A minibinder against the ribosome-associated translation inhibitor RaiA

Target, RaiA from Bacteria candidate phyla: MTIDIQGLPTRSALRTRVAKQLTEALRPLGAKPVTAKATFFAERGPGIGVRCALTVRLPYRPSVRVEHVSDTPRSAFDGSFATLERQLAKYRERLSERRRRPKKYYVAKRLLTAGLAPGEER

Starting binder: MESEEEFEELFEDFLEFMRVNPGLPERFARFVRRNPEAVAGARSGREIARRAFRRYREERRAA

The predicted pose of the binder on its target:
Amino acid sequence: MTIDIQGLPTRSALRTRVAKQLTEALRPLGAKPVTAKATFFAERGPGIGVRCALTVRLPYRPSVRVEHVSDTPRSAFDGSFATLERQLAKYRERLSERRRRPKKYYVAKRLLTAGLAPGEER
Amino acid sequence: MESEEEFEELFEDFLEFMRVNPGLPERFARFVRRNPEAVAGARSGREIARRAFRRYREERRAA
């Protein structure tokens, strides 16, 4: 697992927080070669805003990319990370369903109660 | 509800971010100039920045 963080000082409390939380979020995906990139940058234009973009590259799957704009770097990360966790949870559910080889009825019931179609991204 | 300790952590993150984003300090300085009442009576550059940062966040949250 490789984590790349750009747009923060080399040593900072926020960098440590980002690395820790991304590590914890990706650990359940196992020993597969998973990579994450976090990029912080000032919004374009005259205002003062911070954007945090998170990209997770998954083996044999499309990358997950999320972003959030906020008034501070920490808030931008926290907002983007919340969305990322939600999308990774969907990925883990799909992975678990394939391993169990679920019955047709069970799969249909999950989709109806979760409000998700197979392969749909939110 | 944000404690004073939480606020200071957010402020430190913001200051550190400005150090690696060359255009941001000038935009922040412009915000300070447009909000002189928020920093009136501040006795240091750090206190000026702290008060301006608080005002900036209040304005953004009110939107």
């Amino acid at each position: 697992m490789t984590i790349d963080i750009q747009g923060l000082p080399t040593r900072s409390a926020l960098r440590t927080r980002v690395a820790k939380q991304l590590t914890e979020a990706l650990r359940p995906l196992g020993a597969k070669p998973v990579t994450a990139k976090a990029t912080f940058f000032a919004e374009r234009g005259p205002g003062i805003g911070v954007r945090c973009a998170l990209t997770v590259r998954l083996p044999y799957r499309p990358s997950v990319r999320v972003e959030h704009v906020s008034d501070t770097p920490r808030s931008a990360f926290d907002g983007s990370f919340a969305t990322l966790e939600r999308q990774l949870a969907k990925y883990r559910e799909r992975l678990s369903e394939r391993r169990r080889r679920p019955k047709k009825y069970y799969v249909a019931k999950r989709l109806l109660t979760a409000g998700l179609a197979p392969g749909e991204e939110r | 509800m944000e404690s004073e300790e939480e606020f200071e952590e957010l402020f430190e993150d913001f200051l550190e971010f400005m150090r690696v984003n060359p255009g941001l300090p000038e935009r922040f300085a412009r915000f300070v100039r447009r909000n002189p009442e928020a920093v009136a009576g501040a006795r240091s550059g750090r206190e000026i920045a702290r008060r301006a940062f608080r005002r900036y966040r209040e304005e953004r949250r009110a939107a």

All structures and outcomes here express how a structure prediction model sees the interface, and none is a laboratory measurement.

The first variant changes aspartate 13 to glutamate in the binder's first helix and arginine 60 to alanine in its third, and it is computed to be favorable. Glu13 does what Asp13 did, resting against target Leu14 and Arg74 and forming a salt bridge with the arginine. Ala60 only grazes target Asp71, whereas Arg60 lay against both Ser70 and Asp71. The longer acid may reach its partner more comfortably, but the contacts do not explain the gain or assign it to either mutation. This variant becomes the working design.

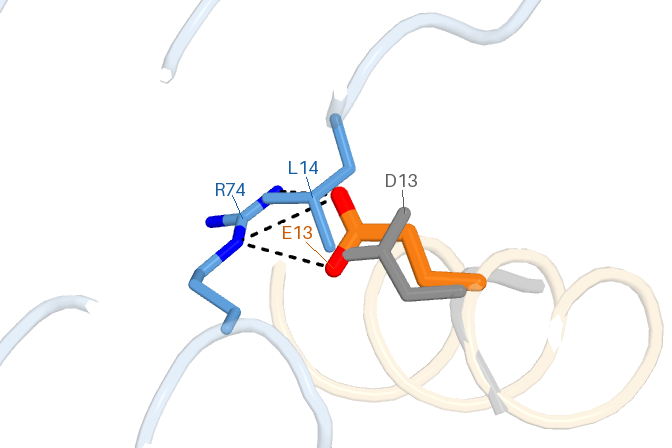
Aspartate 13 to glutamate beside target Leu14 and Arg74, with the old side chain gray, the new one orange and the target's residues blue. Dashes in these pictures mark polar contacts in a single prediction; only those that persist from model to model count as bonds in the text.

Changing glutamate 9 to phenylalanine and phenylalanine 17 to valine, both in the first helix, is computed to be strongly unfavorable. Phe9 lies against target Ala13 and Arg74 but cannot replace the salt bridge Glu9 made with that arginine. The ring of Phe17 spanned target Phe40, Phe41, Ala42, Val50 and Pro73, while the small valine reaches only Pro73. Binder Phe14 moves from target Ile48 to Val50 and Pro73, apparently without making up for the lost ring. The working design is unchanged.

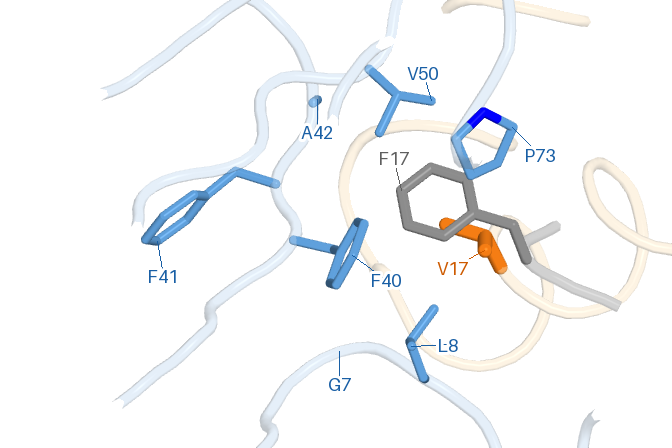
Phenylalanine 17 to valine, with target Phe40, Phe41, Ala42, Val50 and Pro73.

The next variant combines asparagine 21 to valine, in the loop after the first helix, with phenylalanine 53 to asparagine and tyrosine 56 to phenylalanine in the third. It is computed to be highly unfavorable, and the model cannot place the binder reliably. In the working design, Asn21 only brushes the target, Phe53 covers target Thr72, and Tyr56 lies against target Ile48 and Asp71 while hydrogen bonding to the Ile48 backbone. Losing both a ring and a hydroxyl plausibly loosens the third helix.

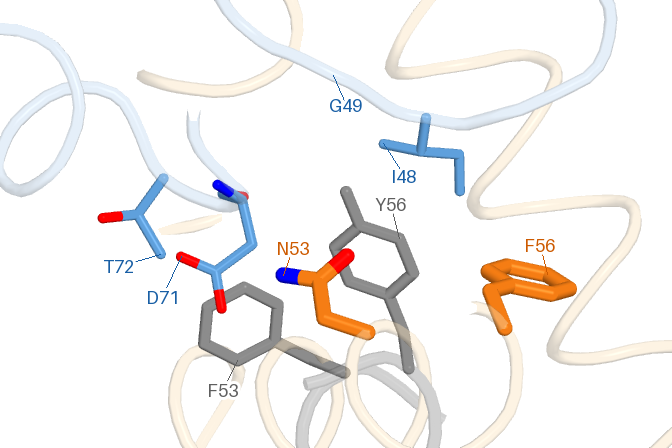
Tyrosine 56 to phenylalanine and phenylalanine 53 to asparagine, overlaid on the earlier pose near target Ile48, Asp71 and Thr72.

Leucine 10 to threonine, glutamate 13 to leucine and phenylalanine 14 to tyrosine, all in the first helix, are together computed to be very unfavorable. Thr10 keeps the leucine's contact with target Thr72 but not with Arg74. Leu13 meets target Leu14 and Pro73 and has no charge to offer Arg74, and the salt bridge from binder Glu9 disappears too. Tyr14 trades side-chain packing against target Ile48 for contact with Val50 and a hydrogen bond to the Ile48 backbone, which binder Tyr56 loses. Leaving Arg74 without its acidic partners is a likely cost.

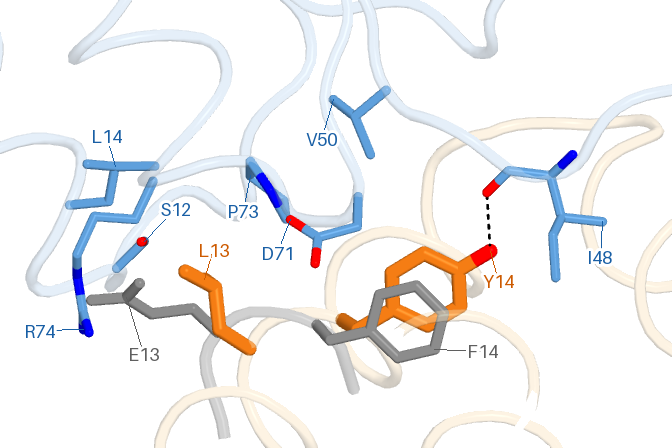
Glutamate 13 to leucine and phenylalanine 14 to tyrosine, with target Leu14, Ile48, Val50, Pro73 and Arg74.

Another set of first-helix mutations, glutamate 6 to tryptophan, glutamate 13 to leucine and valine 20 to threonine, is computed to be unfavorable by a wide margin. No dependable binding position emerges. Glu6 made only glancing contact with target Arg74, but Glu13 paired with it, and Val20 sat against target Leu8 and Pro9. The variant thus removes negative charge near the arginine and brings a hydroxyl to a nonpolar contact, either of which could matter.

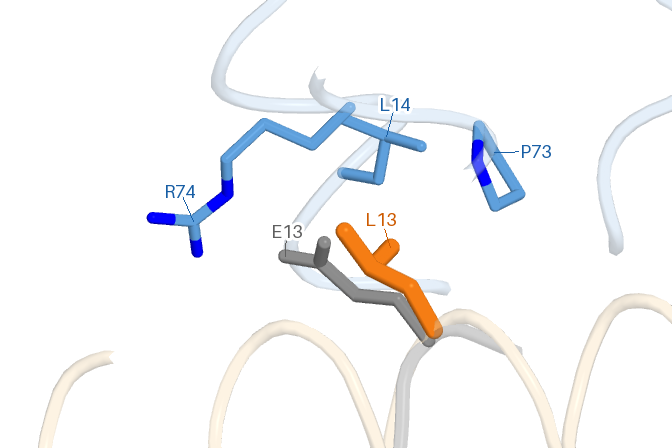
Glutamate 13 to leucine, overlaid on the earlier pose near target Leu14, Pro73 and Arg74.

When glutamate 13 to arginine is joined by leucine 24 to lysine and phenylalanine 31 to alanine in the second helix, the result is computed to be strongly unfavorable. The arrangement of the complex becomes uncertain. Arg13 would set a positive charge beside target Arg74, where an acid used to be. Phe31 lay against target Ile48 and Leu24 skimmed it, so the other mutations also take away hydrophobic cover.

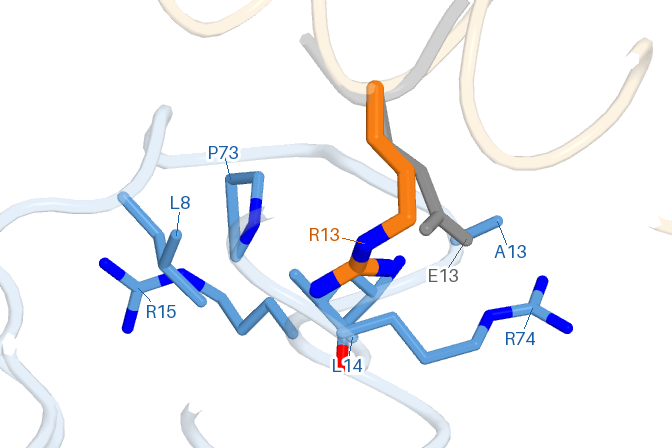
Glutamate 13 to arginine, overlaid on the earlier pose near target Leu14, Pro73 and Arg74.

Asparagine 21 to tyrosine in the loop, with tyrosine 56 to methionine and arginine 57 to tyrosine in the third helix, is computed to be very unfavorable. The model offers no trustworthy complex. Arg57 formed a salt bridge with target Asp71 and also touched Thr72, and a neutral tyrosine cannot supply that charge. Methionine lacks the ring and hydroxyl of Tyr56, while Tyr21 adds bulk where the asparagine only skirted the target strand around Phe41.

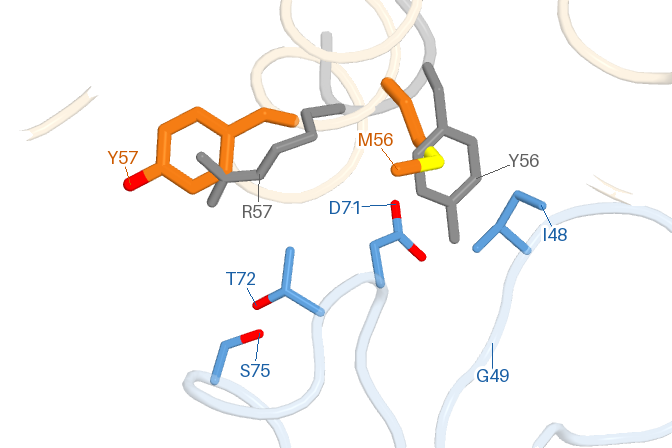
Tyrosine 56 to methionine and arginine 57 to tyrosine, with target Ile48, Asp71 and Thr72.

A variant carrying glutamate 13 to tryptophan, glutamate 16 to tyrosine and phenylalanine 17 to arginine is computed to be highly unfavorable. These first-helix mutations leave the binder without a clear docking position. Trp13 forfeits the salt bridge to target Arg74, and Tyr16 replaces an acid that touched target Pro9. Arg17 would carry a charge into the nonpolar patch around target Phe40 and Val50, where shedding its water is probably costly.

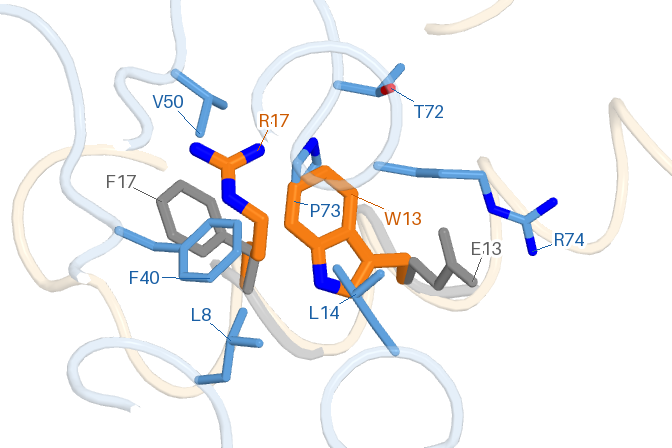
Glutamate 13 to tryptophan and phenylalanine 17 to arginine, overlaid on the earlier pose near target Leu14, Phe40, Val50 and Arg74.

Valine 20 to leucine in the first helix, proline 25 to alanine in the second and alanine 40 to arginine in a loop are together computed to be favorable. Leu20 meets target Leu8 and Pro9, as the valine did, and neighboring binder Asn21 now settles against target Ala42. Positions 25 and 40 have no consistent contact with the target before or after. Leucine may fill its space better, and both leucine and alanine suit a helix better than the residues they replace, but no variant separates these effects. The working design takes on all three mutations.

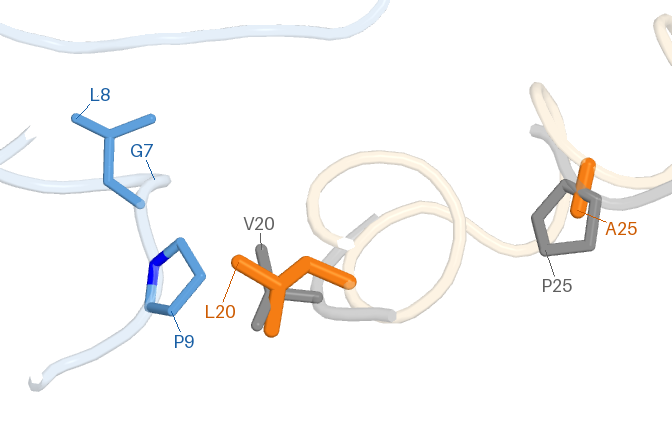
Valine 20 to leucine and proline 25 to alanine, with target Gly7, Leu8 and Pro9.

Mutating glutamate 16 to proline and phenylalanine 17 to tyrosine is computed to be strongly unfavorable. The binder shifts on the target. Pro16 adds target Leu8 to the existing contact with Pro9, but Tyr17 keeps only Val50 and Pro73 and loses the strand from Phe40 to Ala42. The salt bridge from binder Glu13 to target Arg74 also breaks. The proline may distort the first helix, or the added hydroxyl may fit the nonpolar patch poorly.

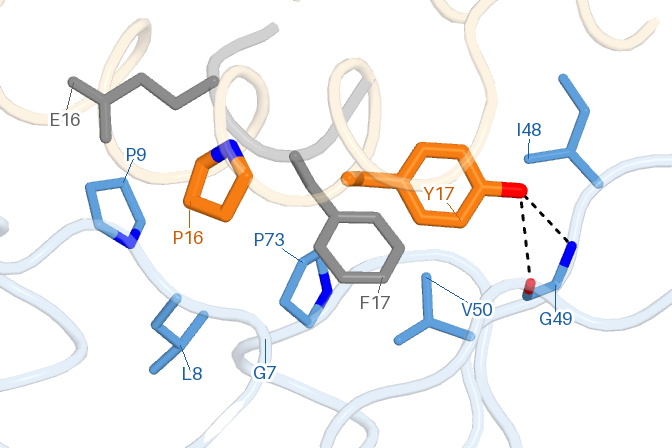
Phenylalanine 17 to tyrosine and glutamate 16 to proline, with target Leu8, Pro9, Val50 and Pro73.

The combination of glutamate 9 to tryptophan, leucine 10 to aspartate and tyrosine 56 to phenylalanine is computed to be very unfavorable. In the first helix, neither Trp9 nor Asp10 stays in touch with the target, and Glu13 also lets go of target Arg74. An acid at position 10 therefore does not seem to substitute for the leucine, which lay against target Thr72 and Arg74. In the third helix, Phe56 retains target Ile48 but loses Asp71, whose backbone the tyrosine hydrogen bonds to in the current working design.

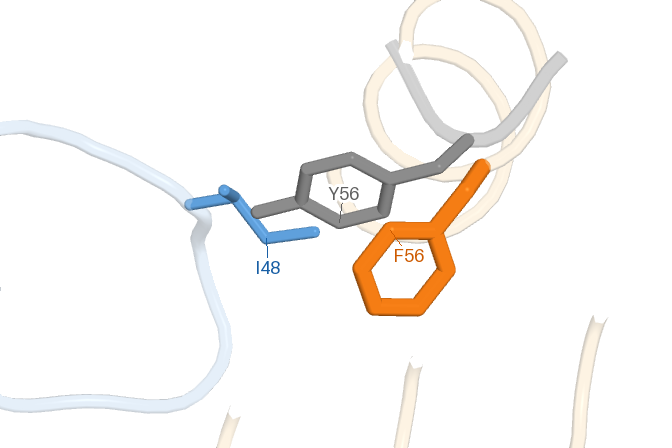
Tyrosine 56 to phenylalanine beside target Ile48, with the old binder overlaid on the new pose.

In the second helix, leucine 24 to asparagine with arginine 27 to leucine is computed to be highly unfavorable. The binder's placement can no longer be trusted. Leu24 sits against target Ala42 and Ile48 in the working design, a setting less suited to a polar amide. Arg27 lies along target Pro46 and hydrogen bonds to the backbone of Glu43, Gly45 and Gly47. A guanidinium group can serve several carbonyls in such a loop at once, whereas a leucine side chain serves none.

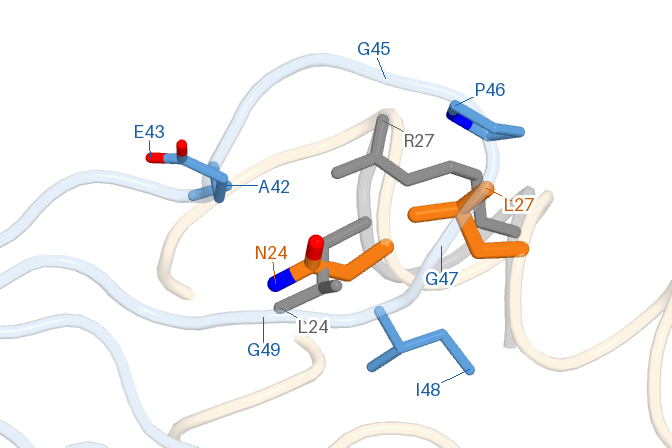
Arginine 27 to leucine and leucine 24 to asparagine, overlaid on the earlier pose near target Ala42, Glu43, Gly45, Gly47 and Ile48.

Phenylalanine 17 to aspartate and leucine 24 to glutamine give a variant that is computed to be strongly unfavorable. The model finds no convincing way to dock it. The original residues, on the first and second helices, both touched target Ala42 and between them covered target Phe40, Phe41, Ile48, Val50 and Pro73. A short acid and an amide are probably poor partners for this largely nonpolar surface.

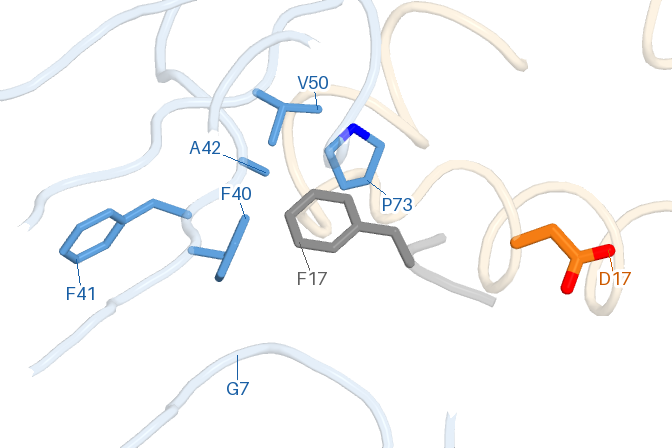
Phenylalanine 17 to aspartate, overlaid on the earlier pose near target Phe40, Phe41, Ala42, Val50 and Pro73.

Also in the second helix, arginine 27 to isoleucine paired with phenylalanine 28 to arginine is computed to be very unfavorable. The predicted complex is unreliable. Isoleucine cannot make the hydrogen bonds Arg27 made to the target loop, and Arg28 replaces a ring that rested against target Ile48. Adjacent helix positions point about a hundred degrees apart, so an arginine moved along by one is unlikely to take over the same role.

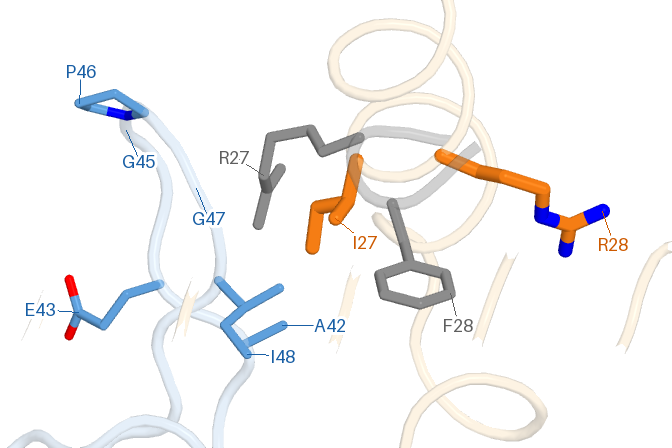
Arginine 27 to isoleucine and phenylalanine 28 to arginine, with the target segment from Ala42 to Ile48.

With glutamate 13 to serine in the first helix and phenylalanine 53 to tyrosine in the third, the outcome is computed to be unfavorable to a large degree. The binder has no well-defined position. Serine is short and neutral and cannot form a salt bridge with target Arg74. Tyrosine preserves the ring that lay against target Thr72 and looks the milder mutation, though its hydroxyl could also interfere.

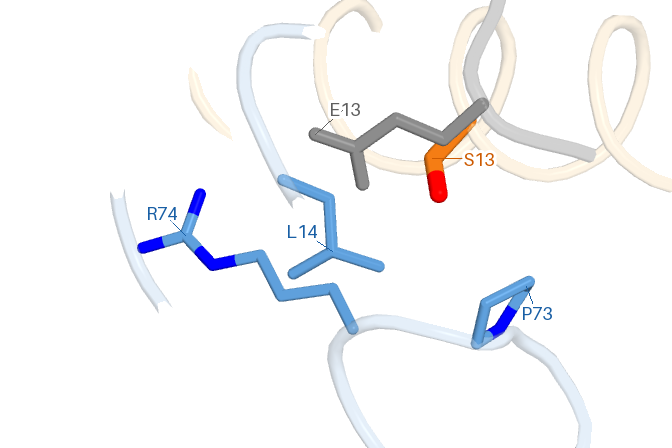
Glutamate 13 to serine, with target Leu14, Pro73 and Arg74.

Glutamate 13 to arginine, leucine 20 to tyrosine and arginine 57 to lysine are jointly computed to be highly unfavorable. No credible docking is obtained. In the first helix, Arg13 would again face the like charge of target Arg74, and Tyr20 may be too large for the space beside target Leu8 and Pro9. In the third, Lys57 keeps a positive charge for target Asp71, although an amine offers less hydrogen bonding than a guanidinium.

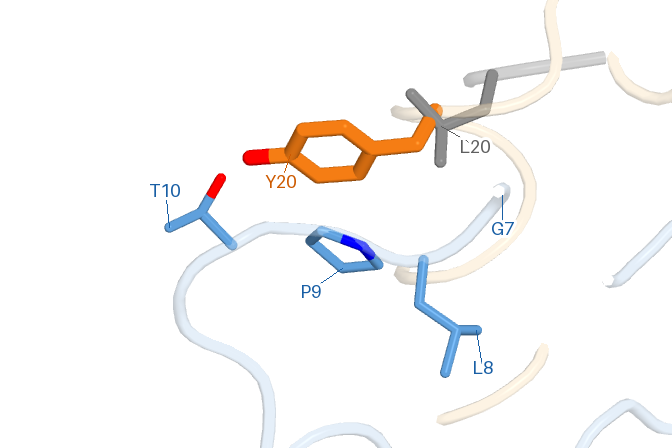
Leucine 20 to tyrosine, with target Gly7, Leu8, Pro9 and Thr10.

Glutamate 13 to aspartate and alanine 60 to arginine restore the starting residues at these positions, and the pair is computed to be unfavorable, though less severely. Asp13 keeps the contact with target Leu14 and the salt bridge to Arg74, and Arg60 lies more fully against target Asp71 than the alanine did. However, binder Glu16 loses target Pro9 and binder Arg57 loses target Thr72. The result agrees with the first variant, still without showing which position matters more, and the working design keeps Glu13 and Ala60.

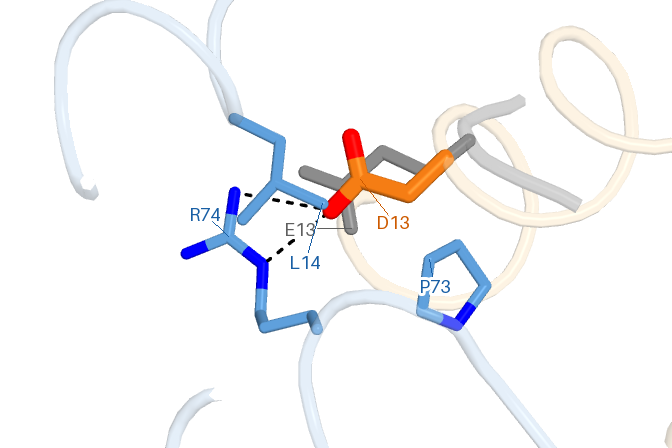
Glutamate 13 to aspartate, with target Leu14, Pro73 and Arg74.

Along the first helix, leucine 10 to phenylalanine, glutamate 13 to asparagine and leucine 20 to glutamate are computed to be strongly unfavorable as a group. The model is unsure where the binder sits. Asparagine resembles aspartate in shape but lacks the charge to pair with target Arg74. Phe10 may crowd target Thr72 and Arg74, and Glu20 would bring an acid to the nonpolar target residues Leu8 and Pro9.

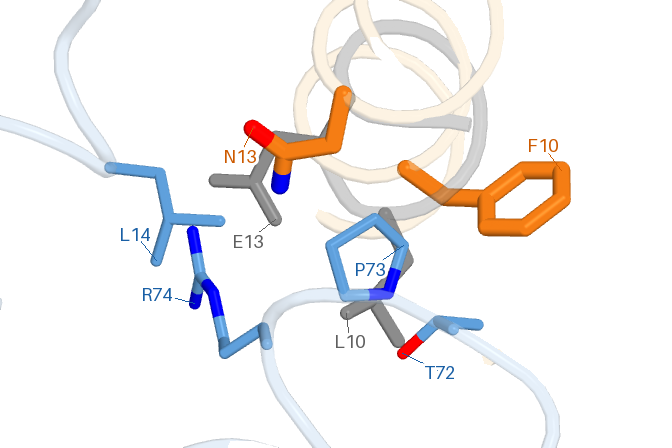
Glutamate 13 to asparagine and leucine 10 to phenylalanine, overlaid on the earlier pose near target Leu14, Thr72, Pro73 and Arg74.

Glutamate 9 to aspartate in the first helix, with phenylalanine 53 to glutamine and arginine 57 to lysine in the third, is computed to be very unfavorable. The binder's position is left unresolved. The charges facing target Arg74 and Asp71 are preserved, but on shorter side chains, and glutamine removes the ring against target Thr72. Keeping the charges is not sufficient here, and reduced reach, lost packing or both may be responsible.

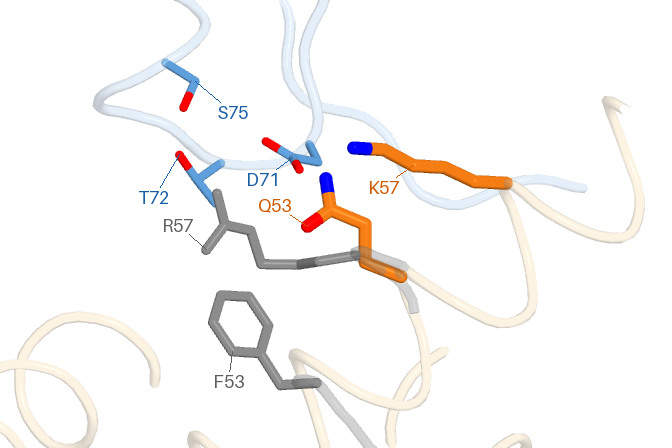
Phenylalanine 53 to glutamine and arginine 57 to lysine, overlaid on the earlier pose near target Asp71, Thr72 and Ser75.

The best design overall is the working design, which carries aspartate 13 to glutamate, valine 20 to leucine, proline 25 to alanine, alanine 40 to arginine and arginine 60 to alanine. It is computed to be far more favorable than the starting binder, and its interface is predicted with confidence.

Final binder: MESEEEFEELFEEFLEFMRLNPGLAERFARFVRRNPEAVRGARSGREIARRAFRRYREEARAA

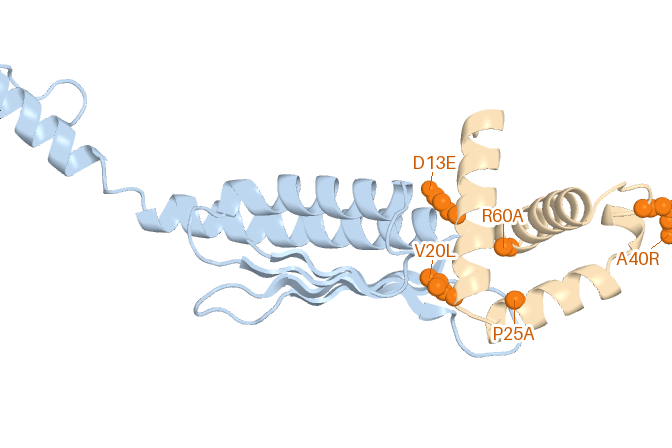
The whole final complex, with the target pale blue, the binder pale orange and the side chains that differ from the start as orange spheres.

Against RaiA, the predictions favor hydrophobic packing flanked by well-placed charges. Binder Phe17 covers the patch formed by target Phe40, Phe41, Ala42, Val50 and Pro73. Binder Phe14, Leu24, Phe28 and Phe31 gather around target Ile48, Leu20 meets target Leu8 and Pro9, and Leu10 and Phe53 meet target Thr72. Target Arg74 calls for acids, preferably glutamates, at binder positions 9 and 13. Target Asp71 pairs with binder Arg57 and Arg61, with alanine at position 60. The target's backbone is engaged by binder Arg27 at the loop from Glu43 to Gly47, and by Tyr56 at Asp71.

The predictions weigh against a neutral or positive residue at position 13, a smaller or more polar one at 17, polar replacements at 20, 24, 28 and 53, and loss of the hydrogen-bonding groups at 27 and 56. Because every variant carries more than one mutation, these are preferences inferred from combinations. The favorable ones leave the aromatic contacts and salt bridges in place and make only conservative changes to the main contacting side chains.